How does a binder grip a surface where greasy side chains sit among charged ones, and where strands and helices offer different footholds? That is the problem posed by this site on a DUF3303 domain-containing protein from Cytophagales. The binder is a 119-residue nanobody.

The target sequence, possibly one domain of the protein: MDLHTFKQLHQTEQGIRLAQAGHHLADRAEHGCRLQLFAFGDFYAEVWRLVGEERVLFINPFQNPAQLQPWLEAVQLPGEWA

The starting nanobody: DVQLVESGGGLVQAGGSLRLSCAASGFIFRFTIMYWGRQAPGKGREWVSGIILIAGYTAYAKSVKGRFTISRDNAKNTLYLQMNNLKPEDTALYYCARTELSNPGLSYWGQGTQVTVSS

In silico complex, binder last:
Amino acid sequence: MDLHTFKQLHQTEQGIRLAQAGHHLADRAEHGCRLQLFAFGDFYAEVWRLVGEERVLFINPFQNPAQLQPWLEAVQLPGEWA
Amino acid sequence: DVQLVESGGGLVQAGGSLRLSCAASGFIFRFTIMYWGRQAPGKGREWVSGIILIAGYTAYAKSVKGRFTISRDNAKNTLYLQMNNLKPEDTALYYCARTELSNPGLSYWGQGTQVTVSS
């Protein structure tokens, strides 16, 4: 499934597809949210949730590698090395 | 069992080069985010470079950008750090690390390999 087709799915179906066939790469926190990064086929997806909630707030699918930069920057924080 | 083993450190003169290797086992290498860190004597740990292994997307600390190159061989489960134009301030214990998915903020890292740059 390519990015264009994935973007046309309802959010519930997007979440199911990521859970079944996505590769979970990392987690991070941002402004009261928990984010999960997945690799899926030839693109990536961020799954956003409010902290403490299981419901998906939204899913951000993308291919532009510039959107990966925050995921590497998050590990630059001093406390993440311990 | 997760294992990370660094090698390739040594003594080198300023301006020289070294290539560090990190042999990884016990996990699915290509589905991780990995990085190199270093710790100089009497100083805190410093993030050096990171890579999202499946994507090949990389980032570098300002102090090493343009001189160091992170890379990997997914078939060999090996992470590399090519270090060029080494400076005395690059002297440190270098270690590779990976993120822990089920416990954010916890990382696995190896024992490290010593790099010493003489002036």

All structures and effects on binding here are computed, not measured, and reflect how a prediction judges the interface. Each trial ranks a variant against the parent, meaning the best design so far. Numbering runs sequentially along each chain, without an antibody scheme.

## Trial 1: Ala55

With threonine in place of Ala55 in the binder's CDR2, contact with the target should weaken. Alanine rests against the target's Tyr44, while the variant cannot be placed reliably. Threonine's branched side chain may need more room than this spot offers.

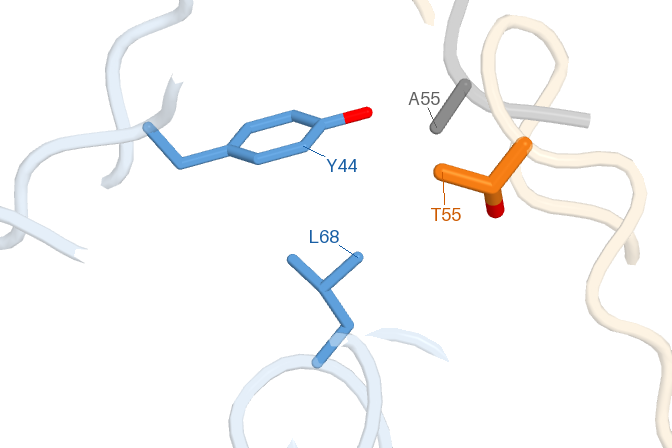
Threonine (orange) in place of Ala55 (gray), with the target's Tyr44 and Leu68 in blue. Throughout, dashed lines are the polar contacts of just the one model drawn; the discussion ignores those that don't recur across predictions.

## Trial 2: Ile33 and Tyr57

Given tyrosine in place of Ile33 and histidine in place of Tyr57, affinity will probably fall sharply. In the parent, Ile33 of CDR1 touches the target's Ala26, and Tyr57 of CDR2 lies across the target helix at Pro65, Leu68, Gln69 and Leu72. No dependable complex emerges for the variant, and neither substitution can be blamed alone.

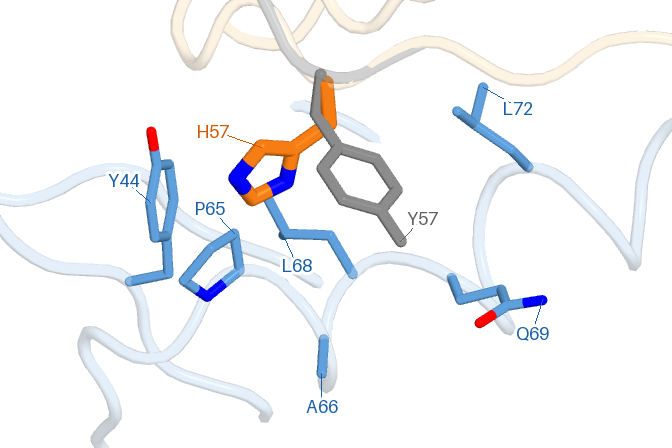
Histidine in place of Tyr57, overlaid on the parent's pose near the target's Pro65, Leu68, Gln69 and Leu72.

## Trial 3: Leu101

With lysine in place of Leu101 in CDR3, predicted binding is far better than the parent's. Leucine leans on the target's Leu25 and Ala26. Lysine lies against the target's His24 and Leu25 and hydrogen-bonds to the His24 backbone, while its own backbone pairs with that of Asp27.

Lysine seems to suit this strand region because it combines a greasy stem with a hydrogen-bonding tip. Elsewhere, the binder's Arg45 and Thr99 pick up the target's Trp81 and Val75, respectively. This variant becomes the parent.

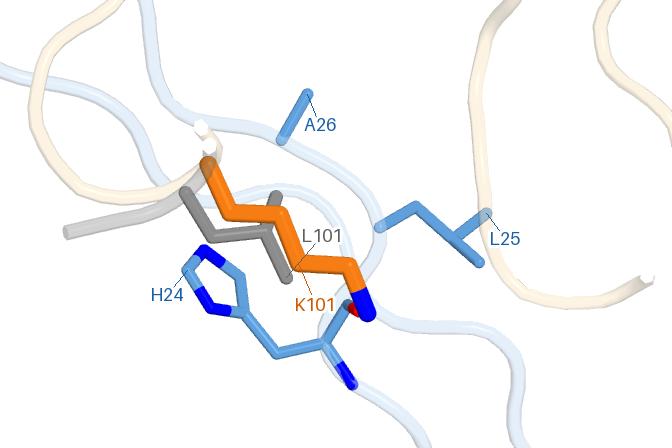
Lysine in place of Leu101, beside the target's His24, Leu25 and Ala26.

## Trial 4: Phe31 and Ile33

Putting arginine in place of Phe31 and tryptophan in place of Ile33 greatly weakens modelled binding. Within CDR1, Phe31 covers the target's His23 and Leu25, while Ile33 only grazes its Ala26, Trp71, Leu72 and Val75. The variant's position is uncertain, so the cause could be the new charge, the extra bulk or both.

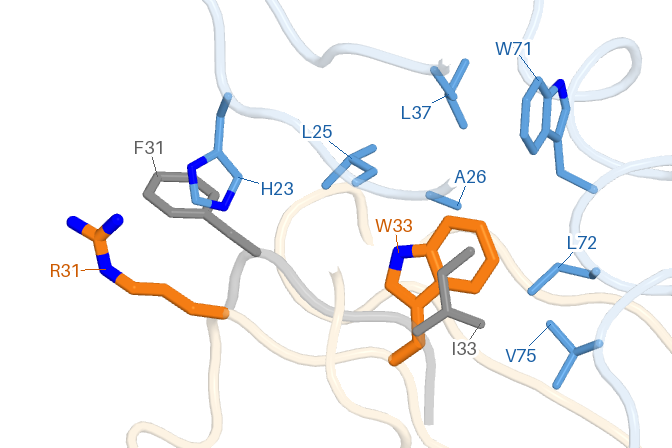
Arginine in place of Phe31 and tryptophan in place of Ile33, near the target's His23, Leu25, Ala26 and Trp71.

## Trial 5: Ile52

Phenylalanine in place of Ile52: a much worse binder, by prediction. This CDR2 isoleucine nestles against Leu68 and Leu72 on the target helix, and the variant finds no convincing fit. Both side chains are hydrophobic, which points to size or shape as the trouble.

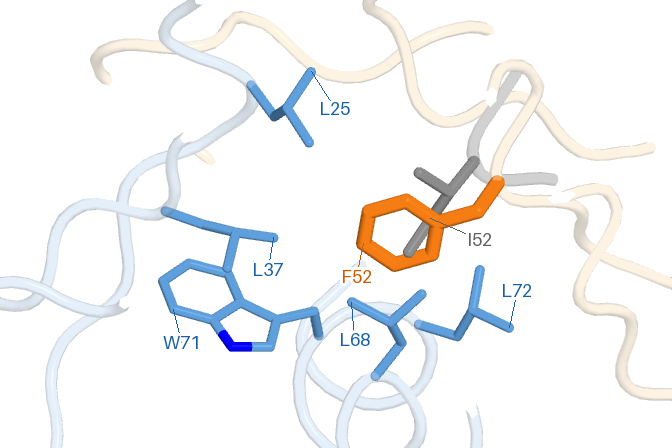
Phenylalanine in place of Ile52, near the target's Leu68, Trp71 and Leu72.

## Trial 6: Lys101

Introduce isoleucine in place of Lys101 and you get a decline in computed binding. Isoleucine still touches the target's His24, but the Leu25 contact and the hydrogen bonds to His24 and Asp27 disappear. Contacts shift elsewhere too, with the binder's Ile54 leaving the target's Ala39. A side chain with no polar tip probably cannot do lysine's job.

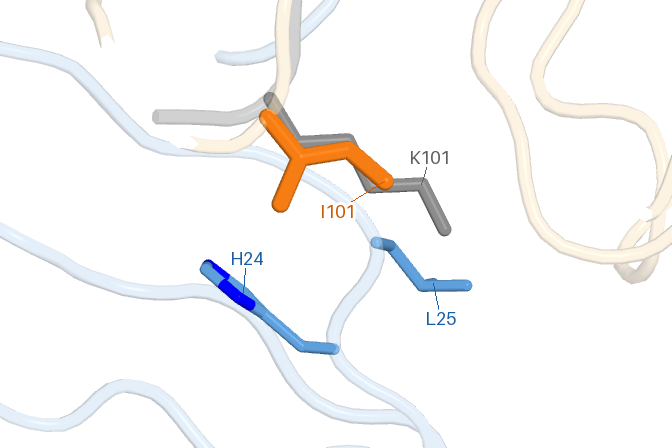
Isoleucine in place of Lys101, beside the target's His24 and Leu25.

## Trial 7: Leu106

With tyrosine in place of Leu106, the hold on the target should stay about the same. This CDR3 leucine has no consistent partner, whereas tyrosine reaches Ala82, the last residue of the target chain. Chain ends are often mobile, so touching one may be worth little. The parent keeps leucine.

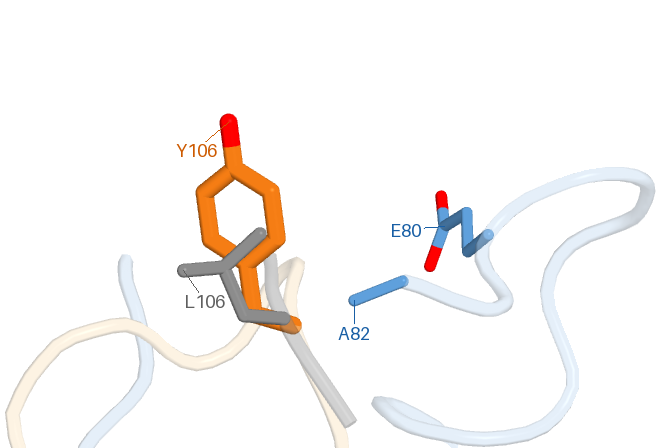
Tyrosine in place of Leu106, near the target's Glu80 and Ala82.

## Trial 8: Ser107

Given histidine in place of Ser107, affinity will probably stay put. Serine skims the target's Trp81 and Ala82, and histidine settles against Trp81. Contact between rings can be favorable, but here it brings no evident benefit, and serine stays.

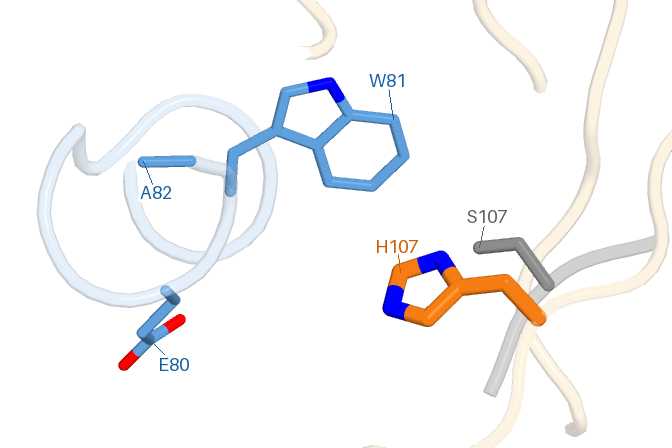
Histidine in place of Ser107, near the target's Glu80, Trp81 and Ala82.

## Trial 9: Phe31

With arginine in place of Phe31, this time alone, modelled binding is far worse than the parent's. Arginine keeps the contact with the target's His23 but loses Leu25, suggesting that a charged group is poor cover for that leucine. New hydrogen bonds from the binder's Arg45 and Tyr57 to the target's Pro78 backbone and Gln69 do not compensate. Arginine could thus account for the loss in trial 4, though that does not clear the tryptophan.

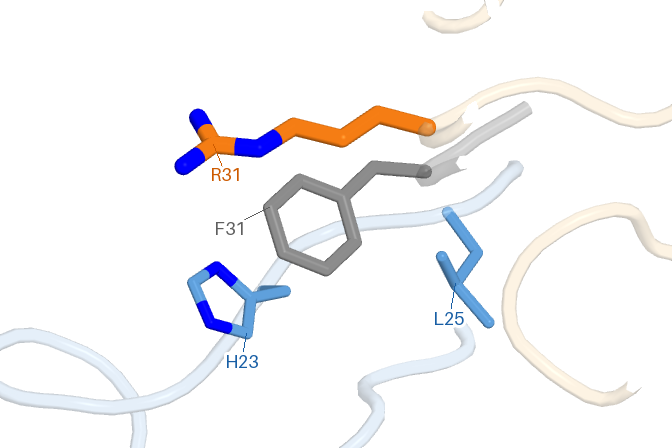
Arginine in place of Phe31, beside the target's His23 and Leu25.

## Trial 10: Phe31

Asparagine in place of Phe31 sharply weakens predicted binding. Again the target's His23 stays in contact and Leu25 is lost, although the binder's Trp109 gains the target's Pro78. Since asparagine is neutral, missing hydrophobic contact explains the two results better than charge alone.

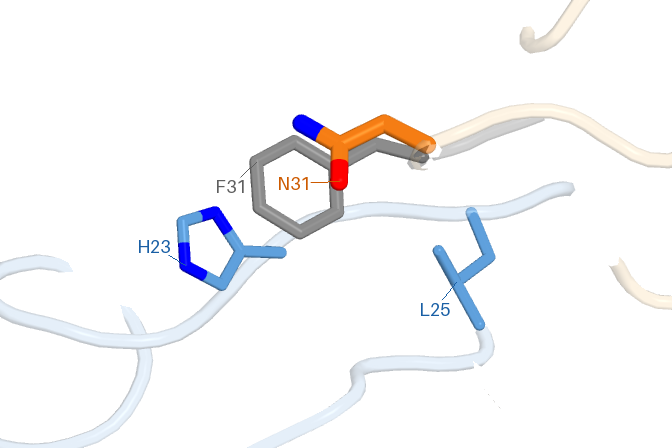
Asparagine in place of Phe31, beside the target's His23 and Leu25.

## Trial 11: Ala59

Leucine in place of Ala59: a better binder, as modelled. From this CDR2 position, alanine reaches only the target's Leu72, while leucine spans Leu72 and Glu73. The longer side chain plausibly helps by covering more of the helix. The binder's Tyr57 also gains a hydrogen bond to the target's Gln69, while the binder's Arg45 lets go of the target's Trp81. Leu59 is carried forward.

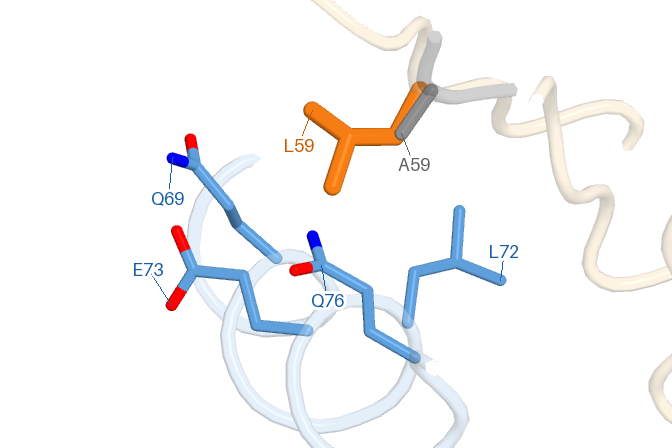
Leucine in place of Ala59, near the target's Gln69, Leu72, Glu73 and Gln76.

## Trial 12: Ala55

Introduce threonine in place of Ala55 in this newer parent and you get a steep decline in predicted binding. Threonine keeps alanine's contact with the target's Tyr44 and even adds a hydrogen bond to it. But the binder's Phe31 and Ile54 both lose the target's Leu25, amid other shifts. Making room for threonine appears to cost more in surrounding packing than the new contacts repay.

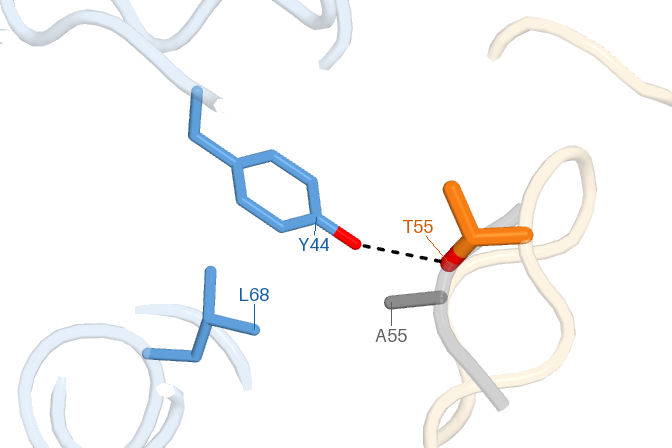
Threonine in place of Ala55, near the target's Tyr44 and Leu68.

## Trial 13: Ile54

With leucine in place of Ile54, contact with the target should weaken greatly. This CDR2 isoleucine presses on the target's strands at Leu25 and Ala39, whereas leucine merely brushes Ala39 and Tyr44. The binder's Lys101 also loses its packing against the target's His24. Leucine and isoleucine are isomers, so the position of the branch seems to matter.

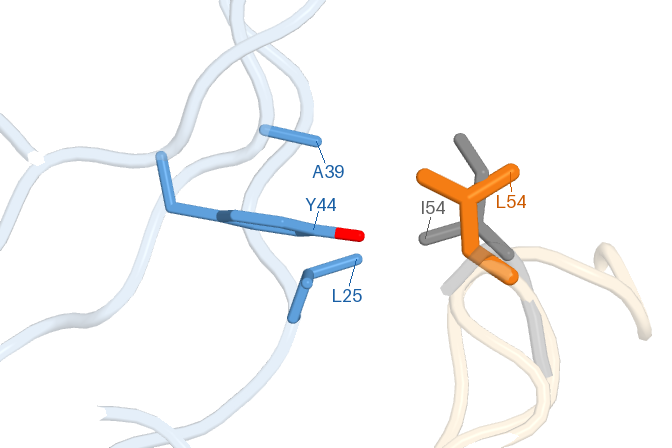
Leucine in place of Ile54, near the target's Leu25, Ala39 and Tyr44.

## Trial 14: Phe31 and Gly50

Given tyrosine in place of Phe31 and tryptophan in place of Gly50, affinity will probably drop a long way. The parent's Phe31 sits on the target's His23 and Leu25, and Gly50 of CDR2 just reaches the target's Leu72. The variant yields no trustworthy arrangement. Tryptophan could crowd the helix, or tyrosine's hydroxyl could be unwelcome, but the effects cannot be separated.

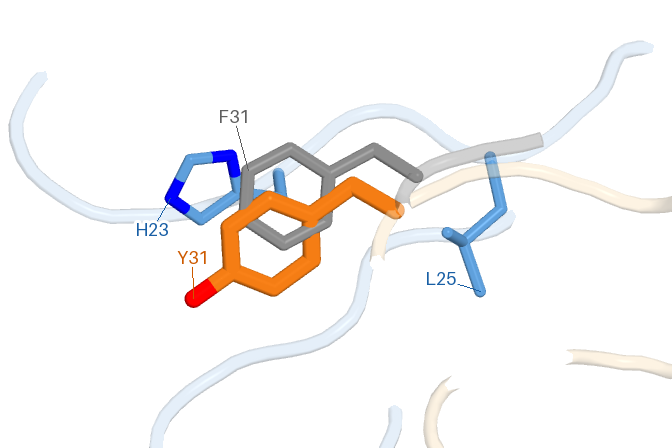
Tyrosine in place of Phe31, beside the target's His23 and Leu25.

## Trial 15: Tyr57 and Pro104

With phenylalanine in place of Tyr57 and isoleucine in place of Pro104, computed binding is better than the parent's. Phenylalanine gives up the hydrogen bond to the target's Gln69 but covers the same helix residues, so the ring appears to be the useful part.

In CDR3, proline touches only the target's Asp27, while isoleucine extends over Asp27, Arg28, Ala29 and Arg34. Even charged residues offer carbon surface to pack against. The backbone of the binder's Ser102 also gains a hydrogen bond to that Arg34. Neither substitution can claim the credit alone, and both enter the parent.

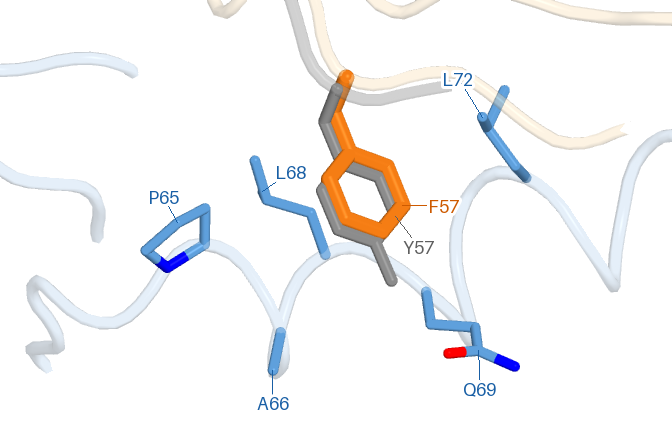
Phenylalanine in place of Tyr57, near the target's Pro65, Leu68, Gln69 and Leu72.

## Trial 16: Lys101

Leucine in place of Lys101 greatly weakens expected binding. Leucine retains the contact with the target's Leu25 and the backbone pairing with Asp27, but loses the hydrogen bond to the His24 backbone. That bond is also missing with isoleucine, making it the likeliest source of lysine's advantage. The link from the binder's Ser102 to the target's Arg34 disappears too, and may add to the cost.

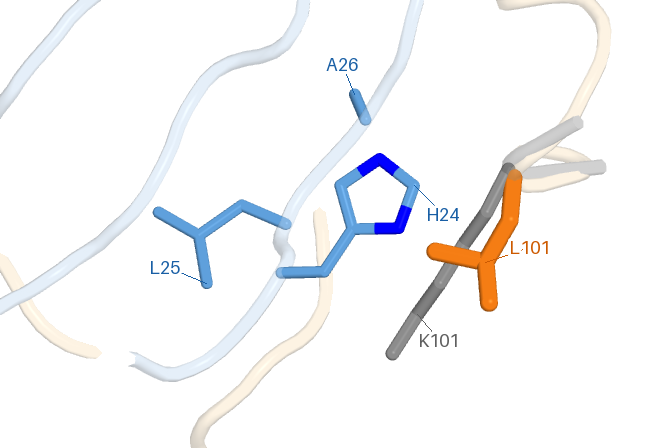
Leucine in place of Lys101, beside the target's His24, Leu25 and Ala26.

## Trial 17: Phe31

Leucine in place of Phe31: no real change in predicted binding. Like phenylalanine, and unlike arginine or asparagine, leucine touches both His23 and Leu25 on the target. The position seems to need hydrophobic bulk, with or without a ring. The parent keeps phenylalanine.

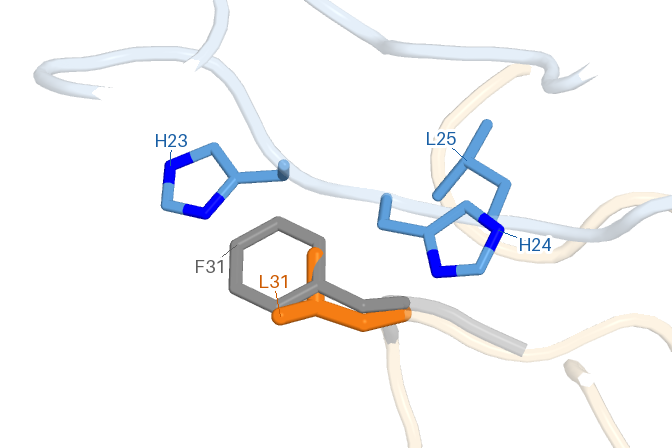
Leucine in place of Phe31, beside the target's His23, His24 and Leu25.

## What the target wants

The best design is the variant from trial 15, predicted to bind far better than the start, from which it differs by Phe57, Leu59, Lys101 and Ile104.

Its sequence: DVQLVESGGGLVQAGGSLRLSCAASGFIFRFTIMYWGRQAPGKGREWVSGIILIAGFTLYAKSVKGRFTISRDNAKNTLYLQMNNLKPEDTALYYCARTEKSNIGLSYWGQGTQVTVSS

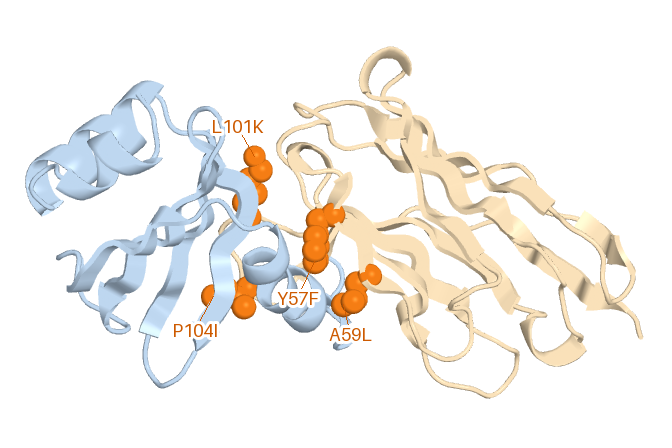
The final complex, with the target in pale blue, the binder in pale orange and the side chains that differ from the start as orange spheres.

Along the target's strands, the predictions favor hydrophobic cover for Leu25 with a polar anchor beside it. For the binder, that means phenylalanine or leucine at 31, isoleucine at 54, and lysine at 101 to reach the target's His24 backbone. Along the helix, they favor the binder's Ile52, Phe57 and Leu59 gathered around the target's Leu72, though Phe57 is supported only together with Ile104 over on the strands. Binder position 55 does better with a small alanine against the target's Tyr44.

The predictions argue against arginine or asparagine at binder position 31, leucine or isoleucine at 101, phenylalanine at 52, leucine at 54 and threonine at 55. Rings at 106 or 107 add contact with the target's tail for no clear gain. Overall, they favor closely fitted hydrophobic side chains, with hydrogen bonds added where they leave that fit intact.